Substitutions in a minibinder against a Pantoea tail fiber assembly protein

The binder covered a helical surface of a tail fiber assembly protein from Pantoea, where leucines, isoleucines and methionines lay among histidines and aspartates. It was a 69-residue minibinder that met this surface with two helices. All structures and binding effects here were computed from modelled interfaces, not measured.

Target sequence: MMEFSRFTSGEPVLANDKSLKQRHGVLFLFDENGNEWYQCQKLFSVNTVKVAYDSNGIIRSVAKDVSMLWPFELSVAEVSLDDKSDLIDSSGCWKYENGKIFKNEDSVFCGSKSDFEAARGELLDSALKNITLLHIKLMLKIPLNKEEDDSLHHWIGYMDTLSAMNSNDYKTLKLPDLPEMNV

Starting binder: SERKDRLYALFEEYKARANPLFEELNAVEDAPEEELSKEEKRERIGDIWARYDPVADEFFAEARPVADE

Backbone model:
């Protein structure tokens, strides 16, 4: 399994590479050991997932075809398809360390802005449904326990909390769990 | 907060529309069989739930945009 240190811009050394830069504006990256990115690509296995990760180990780019990566200021490693192949993405929710991929516990919400907005909307809909259910129980004289008596404030407060979340901050926000009901 | 107060007010409006329907429902269920047969009770209860549905729908329609603000 191949792994290369952080790549940065550099000047080509080989005459053919200098000509590519001069004639066509081709850019070159070198890792901290002087390995040149286009040559590094040839060393990766075809049946692996390639990850580009930052200095904190956060995966910023993922590809099965290594030529799709441009690892400017990133390290690159490959992992076998049997490890976590279908779940790994560039959302910031995944870290690489020492041949292993795992969840980024510092990430608060994993998904797109539209995924956040959809998840928040589903929680708001659930809160409204639970509020009307509590009212129906009261009107039909179905006994409520103490937690059910308190839960209207919790549901309305929960809705207010969800509504106050600015979806533009979604990468730093955690959607709160639905209030717990003790019945 | 102003949003929370608005949601409470909308819920009070919903209860004002819904409570009479449930009072009717309880009265129908409590009626002696000599006044309302089992079949008459089922029909009346079904009609009450049909009248409730738009009250709940209106509450959702009013409350959801407040929650989205």
């Amino acid at each position: 399994m191949m792994e290369f240190s952080r790549f940065t811009s550099g000047e080509p050394v080989l005459a053919n590479d200098k000509s590519l830069k001069q004639r066509h504006g081709v850019l070159f990256l070198f890792d901290e050991n002087g390995n040149e990115w286009y040559q590094c690509q040839k060393l990766f296995s075809v049946n692996t997932v390639k990850v580009a990760y930052d200095s904190n180990g956060i995966i910023r780019s993922v590809a099965k075809d290594v030529s799709m990566l441009w690892p400017f200021e990133l390290s690159v490693a490959e992992v076998s398809l049997d490890d976590k192949s279908d779940l790994i993405d560039s959302s910031g929710c995944w870290k690489y360390e020492n041949g292993k991929i795992f969840k980024n516990e510092d990430s608060v919400f994993c998904g797109s802005k539209s995924d956040f907005e959809a998840a928040r909307g589903e929680l708001l809909d659930s809160a409204l449904k639970n509020i009307t259910l509590l009212h129906i129980k009261l009107m039909l004289k179905i006994p409520l326990n103490k937690e059910e008596d308190d839960s209207l404030h919790h549901w309305i407060g929960y809705m207010d909390t969800l509504s106050a979340m600015n979806s533009n901050d979604y990468k730093t926000l955690k959607l709160p769990d639905l209030p717990e009901m003790n019945v | 907060s102003e949003r929370k107060d608005r949601l409470y007010a909308l819920f009070e409006e919903y209860k004002a529309r819904a409570n009479p329907l449930f009072e009717e429902l309880n009265a129908v269920e409590d009626a002696p069989e000599e006044e309302l047969s089992k079949e008459e009770k089922r029909e009346r209860i079904g009609d009450i739930w049909a009248r409730y549905d738009p009250v709940a729908d209106e509450f959702f329609a009013e409350a959801r945009p407040v929650a989205d603000e």

In round 1, Y52R and A67M together were predicted to make binding much worse. In the binder's second helix, Tyr52 had rested on target Ile136, while Ala67 touched target Leu124 and hydrogen-bonded through its backbone to Ser163. The variant could not be placed reliably. A charge beside Ile136 may have been unwelcome, but neither substitution was tested alone.

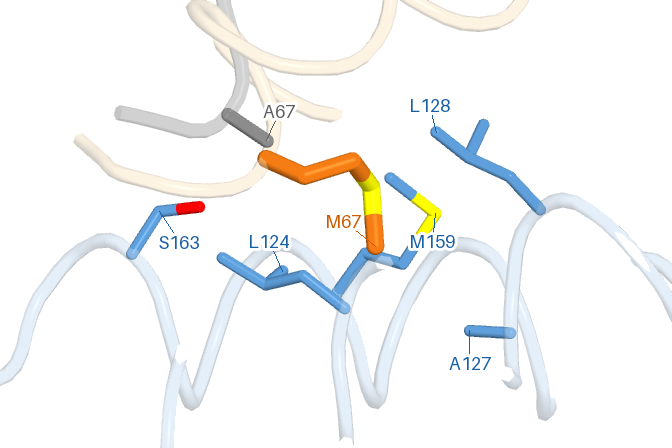
A67M, overlaid on the earlier pose near target Leu124, Met159 and Ser163, with the old side chain gray, the new one orange and target residues blue. Here and below, any dashes link polar atoms that lie close in one sampled model; the text goes by what most predictions agree on, which may be fewer bonds.

In round 2, P65A and A67L greatly reinforced the predicted interaction. Binder Leu67 kept the alanine's contacts and also lay against target Met159 and Ser163. Binder Arg3 gained hydrogen bonds to Ser163 and the Asp160 backbone, while binder Leu7 lost Met159. Position 65 made no lasting contact either way. Leucine probably filled a hydrophobic space, and removing proline may have steadied the helix. Both were carried forward.

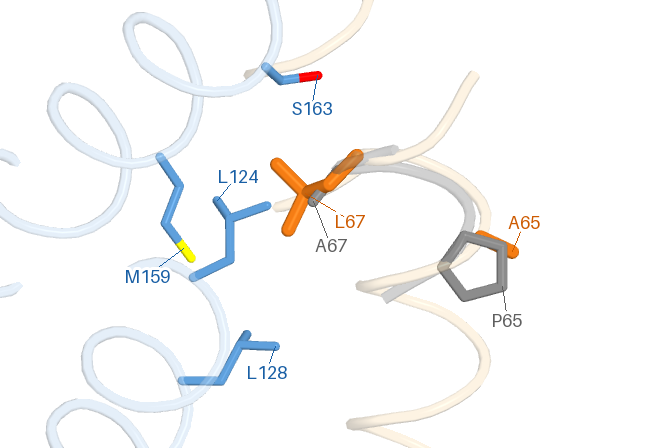
A67L and P65A, with target Leu124, Leu128, Met159 and Ser163.

Round 3's Y8L and K15R variant was a weaker predicted binder than the best design so far. In the binder's first helix, Tyr8 had touched target Leu152, His153 and Ile156 and hydrogen-bonded to His153. Leucine lost that bond and Ile156, and binder Tyr52 left Ile136. Arg15 met target His135 as lysine had, so the tyrosine seemed the likelier loss.

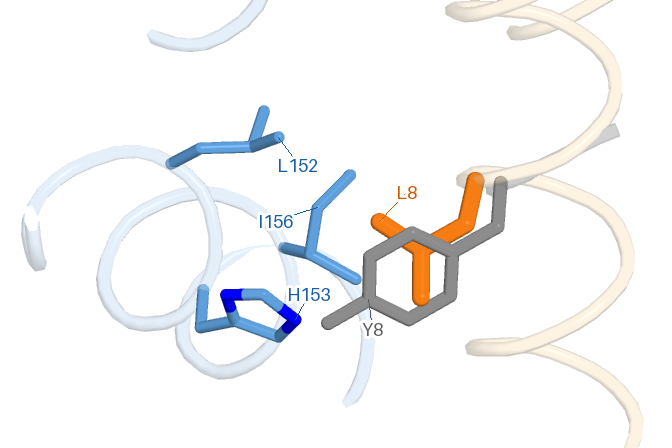
Y8L, with target Leu152, His153 and Ile156.

The short version for round 4, R3K and N19Y: likely much worse binding. Binder Arg3 had formed a salt bridge with target Asp160 alongside its hydrogen bonds, and binder Asn19 had hydrogen-bonded to His135 and touched Met139. No dependable arrangement emerged. Lysine keeps the charge but lacks arginine's broad hydrogen-bonding group, and tyrosine is far bulkier than asparagine, so either could have been responsible.

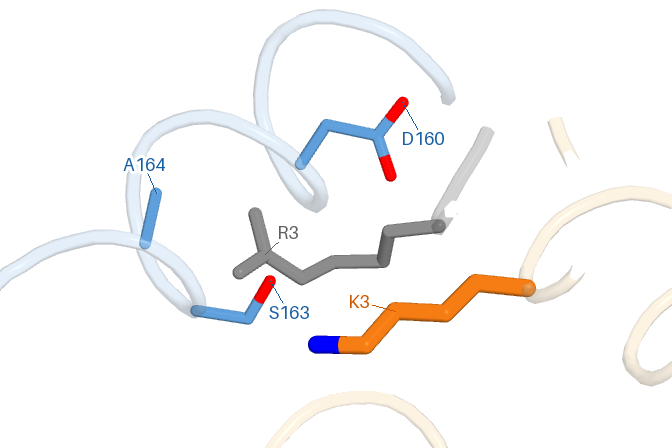
R3K, with target Asp160, Ser163 and Ala164.

A quick pass on round 5, R64Y and L67Y: they seemed to hurt predicted binding badly. Binder Arg64 had lain across target Leu124 and Leu128, with a salt bridge to Asp125 and a hydrogen bond to the Gly121 backbone. The variant's position was uncertain. Tyrosine cannot make that salt bridge, and a ring may have crowded Leu67's space.

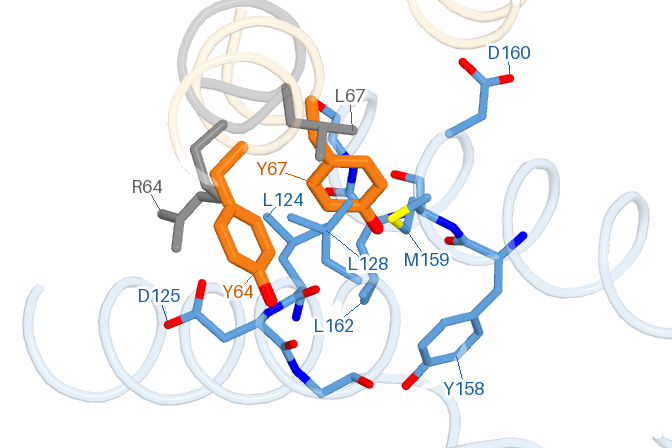
R64Y and L67Y, overlaid on the earlier pose near target Leu124, Asp125, Leu128 and Met159.

In round 6, L7Q and F22G appeared unfavorable to modelled binding. Binder Phe22 had covered target His135, Ile136, Met139 and Leu140, whereas glycine only grazed Met139. Position 7 traded Ile156 for Met159, and binder Arg3 lost its hold on Asp160. New contacts, including binder Asn26 with Lys141 and Tyr52 with Met139, apparently did not compensate.

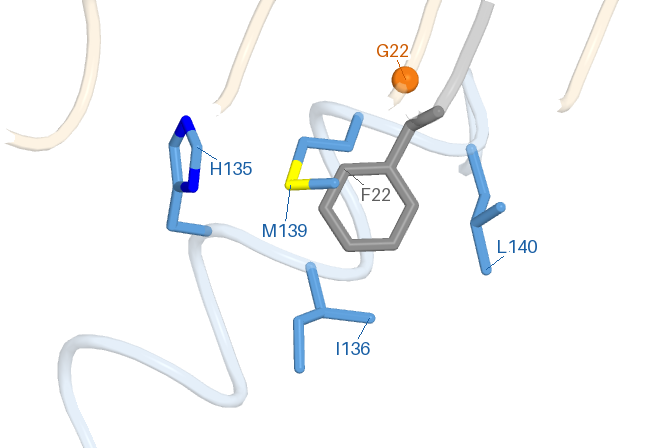
F22G, with target His135, Ile136, Met139 and Leu140.

With R3S and N19V in round 7, the binder was expected to bind far worse. The model found no trustworthy placement. Serine is too short and neutral to replace the arginine's salt bridge to target Asp160, and valine's side chain cannot hydrogen-bond to His135. These positions had again changed together, leaving their shares unknown.

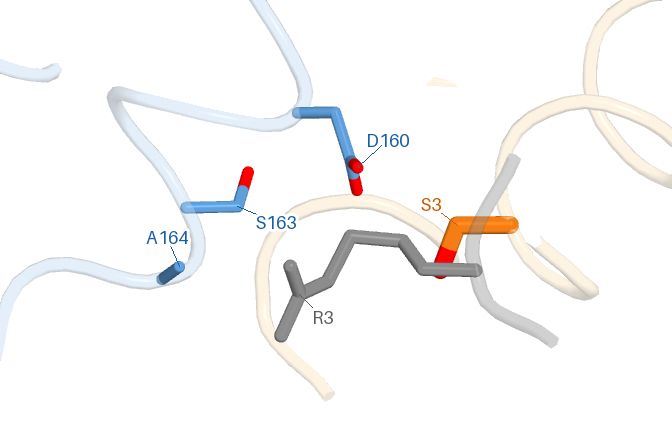
R3S, with target Asp160, Ser163 and Ala164.

In round 8, R64K and L67N severely undermined the predicted interaction. No clear binding geometry emerged. Lysine might have kept the attraction to target Asp125 without also reaching the Gly121 backbone, while asparagine put a polar amide where leucine had met Leu124 and Met159.

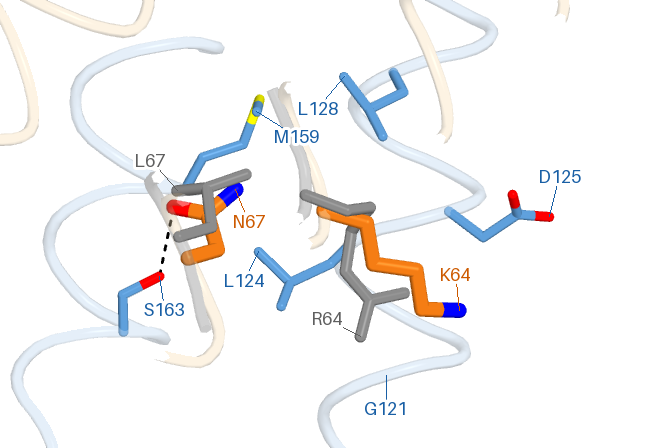
L67N and R64K, with target Gly121, Leu124, Asp125 and Met159.

Round 9's Y52W and F60L variant was a much weaker predicted binder. Binder Phe60 had spanned target Leu128, Lys129 and Thr132. Leucine offers less surface, and tryptophan may have been too large beside Ile136, but the variant's placement was too doubtful to check either idea.

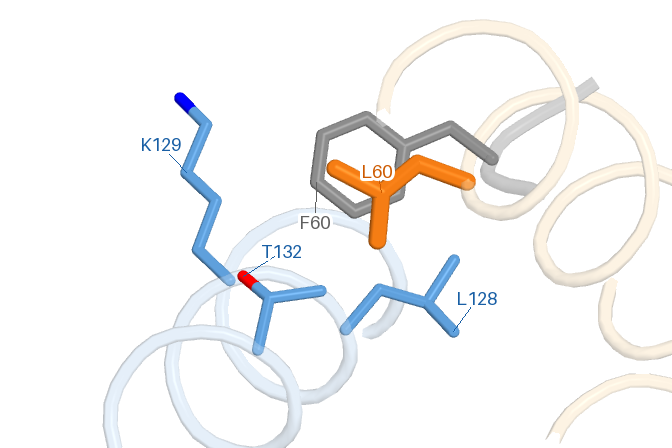
F60L, overlaid on the earlier pose near target Leu128, Lys129 and Thr132.

The short version for round 10, K4T and D68Y: likely far worse binding. Binder Thr4 touched target Ile156 and Asp160 as lysine had, and Tyr68 settled on Leu124, which aspartate had only brushed. However, binder Arg64 lost Leu124 and its Gly121 bond, and Arg3 lost its side-chain bond to Ser163. The tyrosine may have displaced Arg64, and losing a positive charge near Asp160 may have added to the cost.

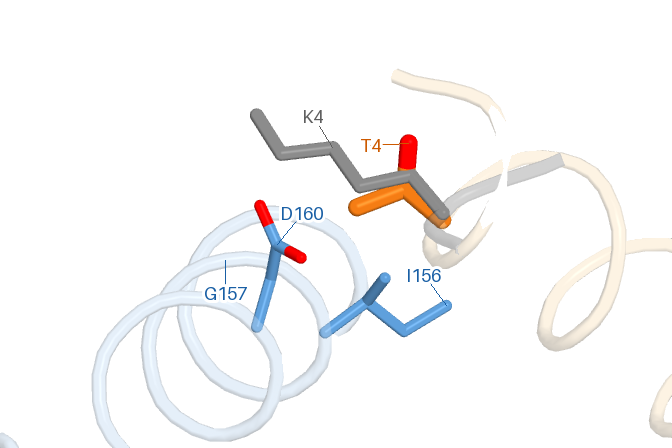
K4T, with target Ile156, Gly157 and Asp160.

A quick pass on round 11, Y8W and F60L: they seemed to hurt predicted binding. Binder Trp8 kept tyrosine's neighbors but lost the hydrogen bond to target His153. Leu60 reached only Leu128, giving up Lys129 and Thr132. Binder Leu67 gained Leu128, while Leu7 lost Ile156. Both replacements plausibly fitted less well than the original rings.

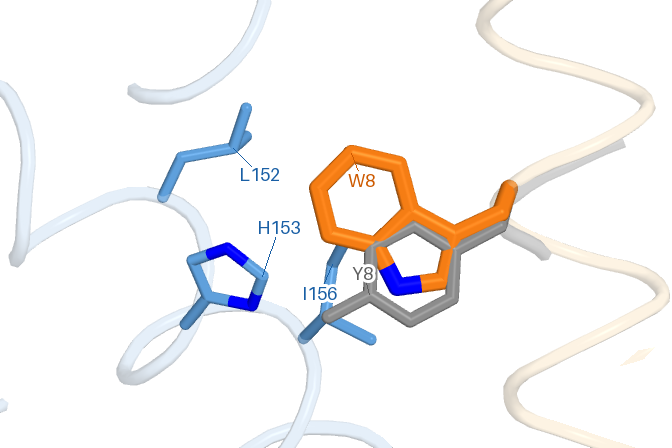
Y8W, with target Leu152, His153 and Ile156.

In round 12, Y8M and L67T looked unfavorable to computed binding. Binder Met8 held only target Ile156, and Thr67 lost Met159 and the backbone bond to Ser163, although binder Arg3 picked up Ala164. Every replacement for Tyr8 had lost the His153 bond, suggesting that its hydroxyl mattered, though each came with a second substitution.

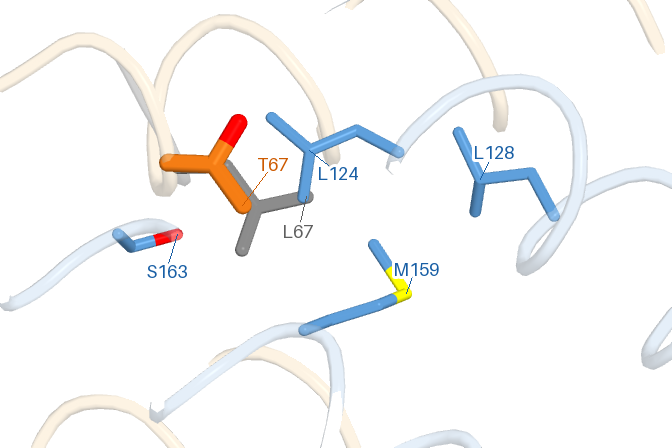
L67T, with target Leu124, Leu128, Met159 and Ser163.

With F22N and L67M in round 13, binding was predicted to be much worse. The complex could not be modelled with confidence. Asparagine is a small, polar stand-in for a ring against target Ile136, Met139 and Leu140. Methionine stayed hydrophobic at binder position 67, but its flexible chain may have fitted less snugly than leucine.

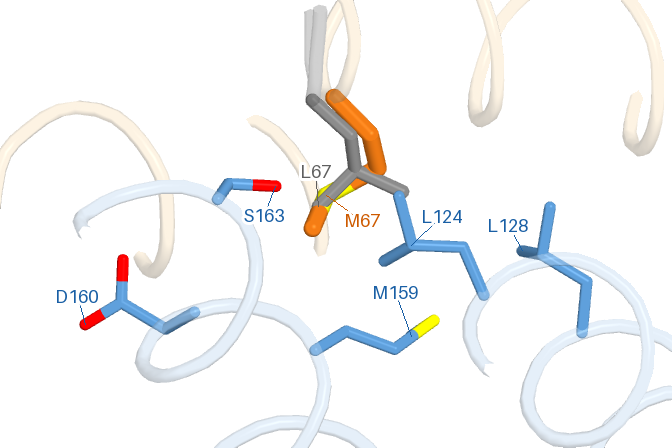
L67M, with target Leu124, Met159 and Ser163.

In round 14, Y52L and P54D reinforced the predicted interaction. Binder Leu52 gave up tyrosine's contact with target Ile136, and position 54 stayed clear of the target. Binder Trp49 gained Leu140, while Tyr14 lost its hydrogen bond to His135 and Phe22 lost touch with that histidine. The contacts did not readily explain the gain; removing another helical proline or making room for Trp49 may have helped. Both substitutions were kept.

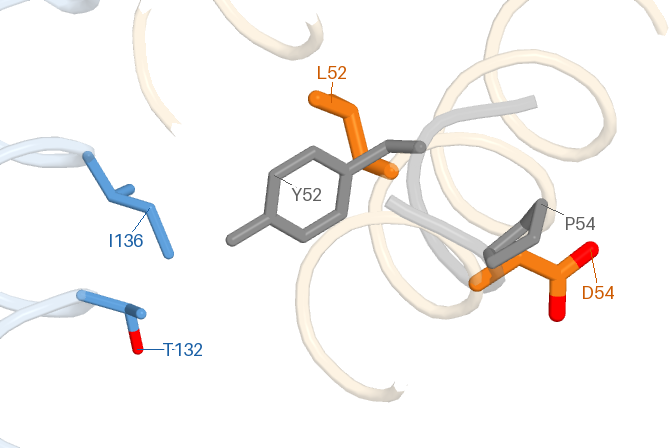
Y52L and P54D, with target Thr132 and Ile136.

Round 15's F59Y and L67Y variant was a far weaker predicted binder than the best design so far. Binder Phe59 had rested on target Leu128 and Thr132. No reliable placement was found. The added hydroxyl may have lacked a partner, and tyrosine at 67 may again have been too bulky.

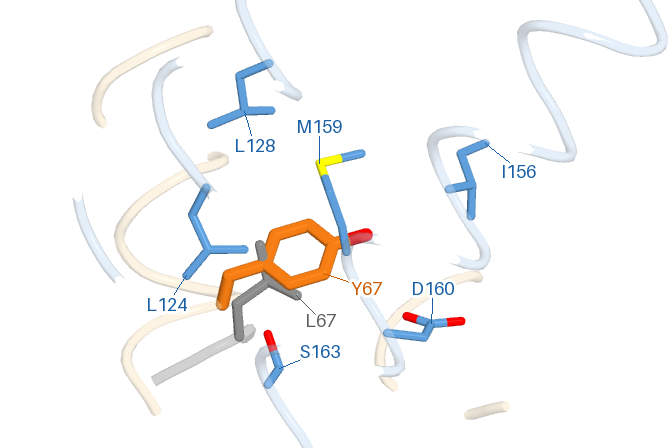
L67Y, with target Leu124, Leu128, Met159 and Ser163.

The short version for round 16, S1D and A63V: likely much worse binding. Binder Ser1 had only skimmed target Asp160, and Ala63 had sat against Leu128. The variant's position was unresolved. Aspartate could have repelled Asp160, and branched valine could have crowded Leu128 or strained the helix.

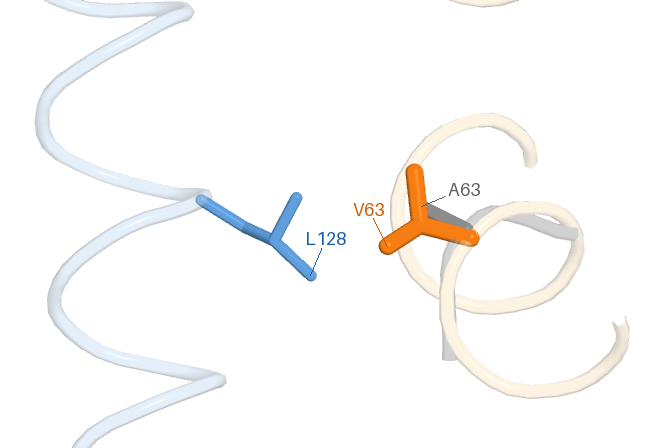
A63V, overlaid on the earlier pose near target Leu128.

The best design overall came from round 14 and carried Y52L, P54D, P65A and A67L. It had a confidently modelled interface and was predicted to bind far better than the start.

Final binder: SERKDRLYALFEEYKARANPLFEELNAVEDAPEEELSKEEKRERIGDIWARLDDVADEFFAEARAVLDE

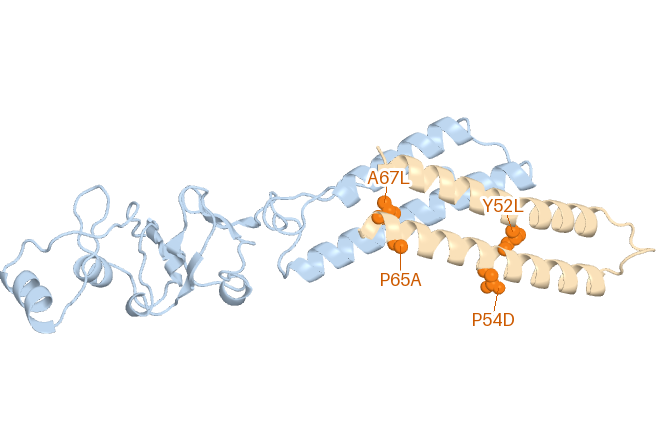
The final complex, with the target pale blue, the binder pale orange and side chains that differ from the start as orange spheres.

The predictions favored a hydrophobic middle with polar anchors around it, although paired substitutions left each position's contribution an inference. On the binder, that meant Leu67 against target Leu124 and Met159, Phe59, Phe60 and a small Ala63 around Leu128, and Phe22 and Trp49 over Ile136 and Leu140. Binder Phe11 also met Ile131, His135 and Leu152, but was never varied. The favored anchors were binder Arg3 and Lys4 at target Asp160, Arg64 at Asp125, Tyr8 at His153 and Asn19 at His135.

The predictions leaned against designs that replaced either anchoring arginine, even with lysine, swapped out the rings at 8, 22 or 60, put polar or aromatic side chains at 67, or added bulk at 63 or 68. Both improvements removed a proline that made no steady target contact from the second helix, so the predictions may also favor a more regular helix behind the interface.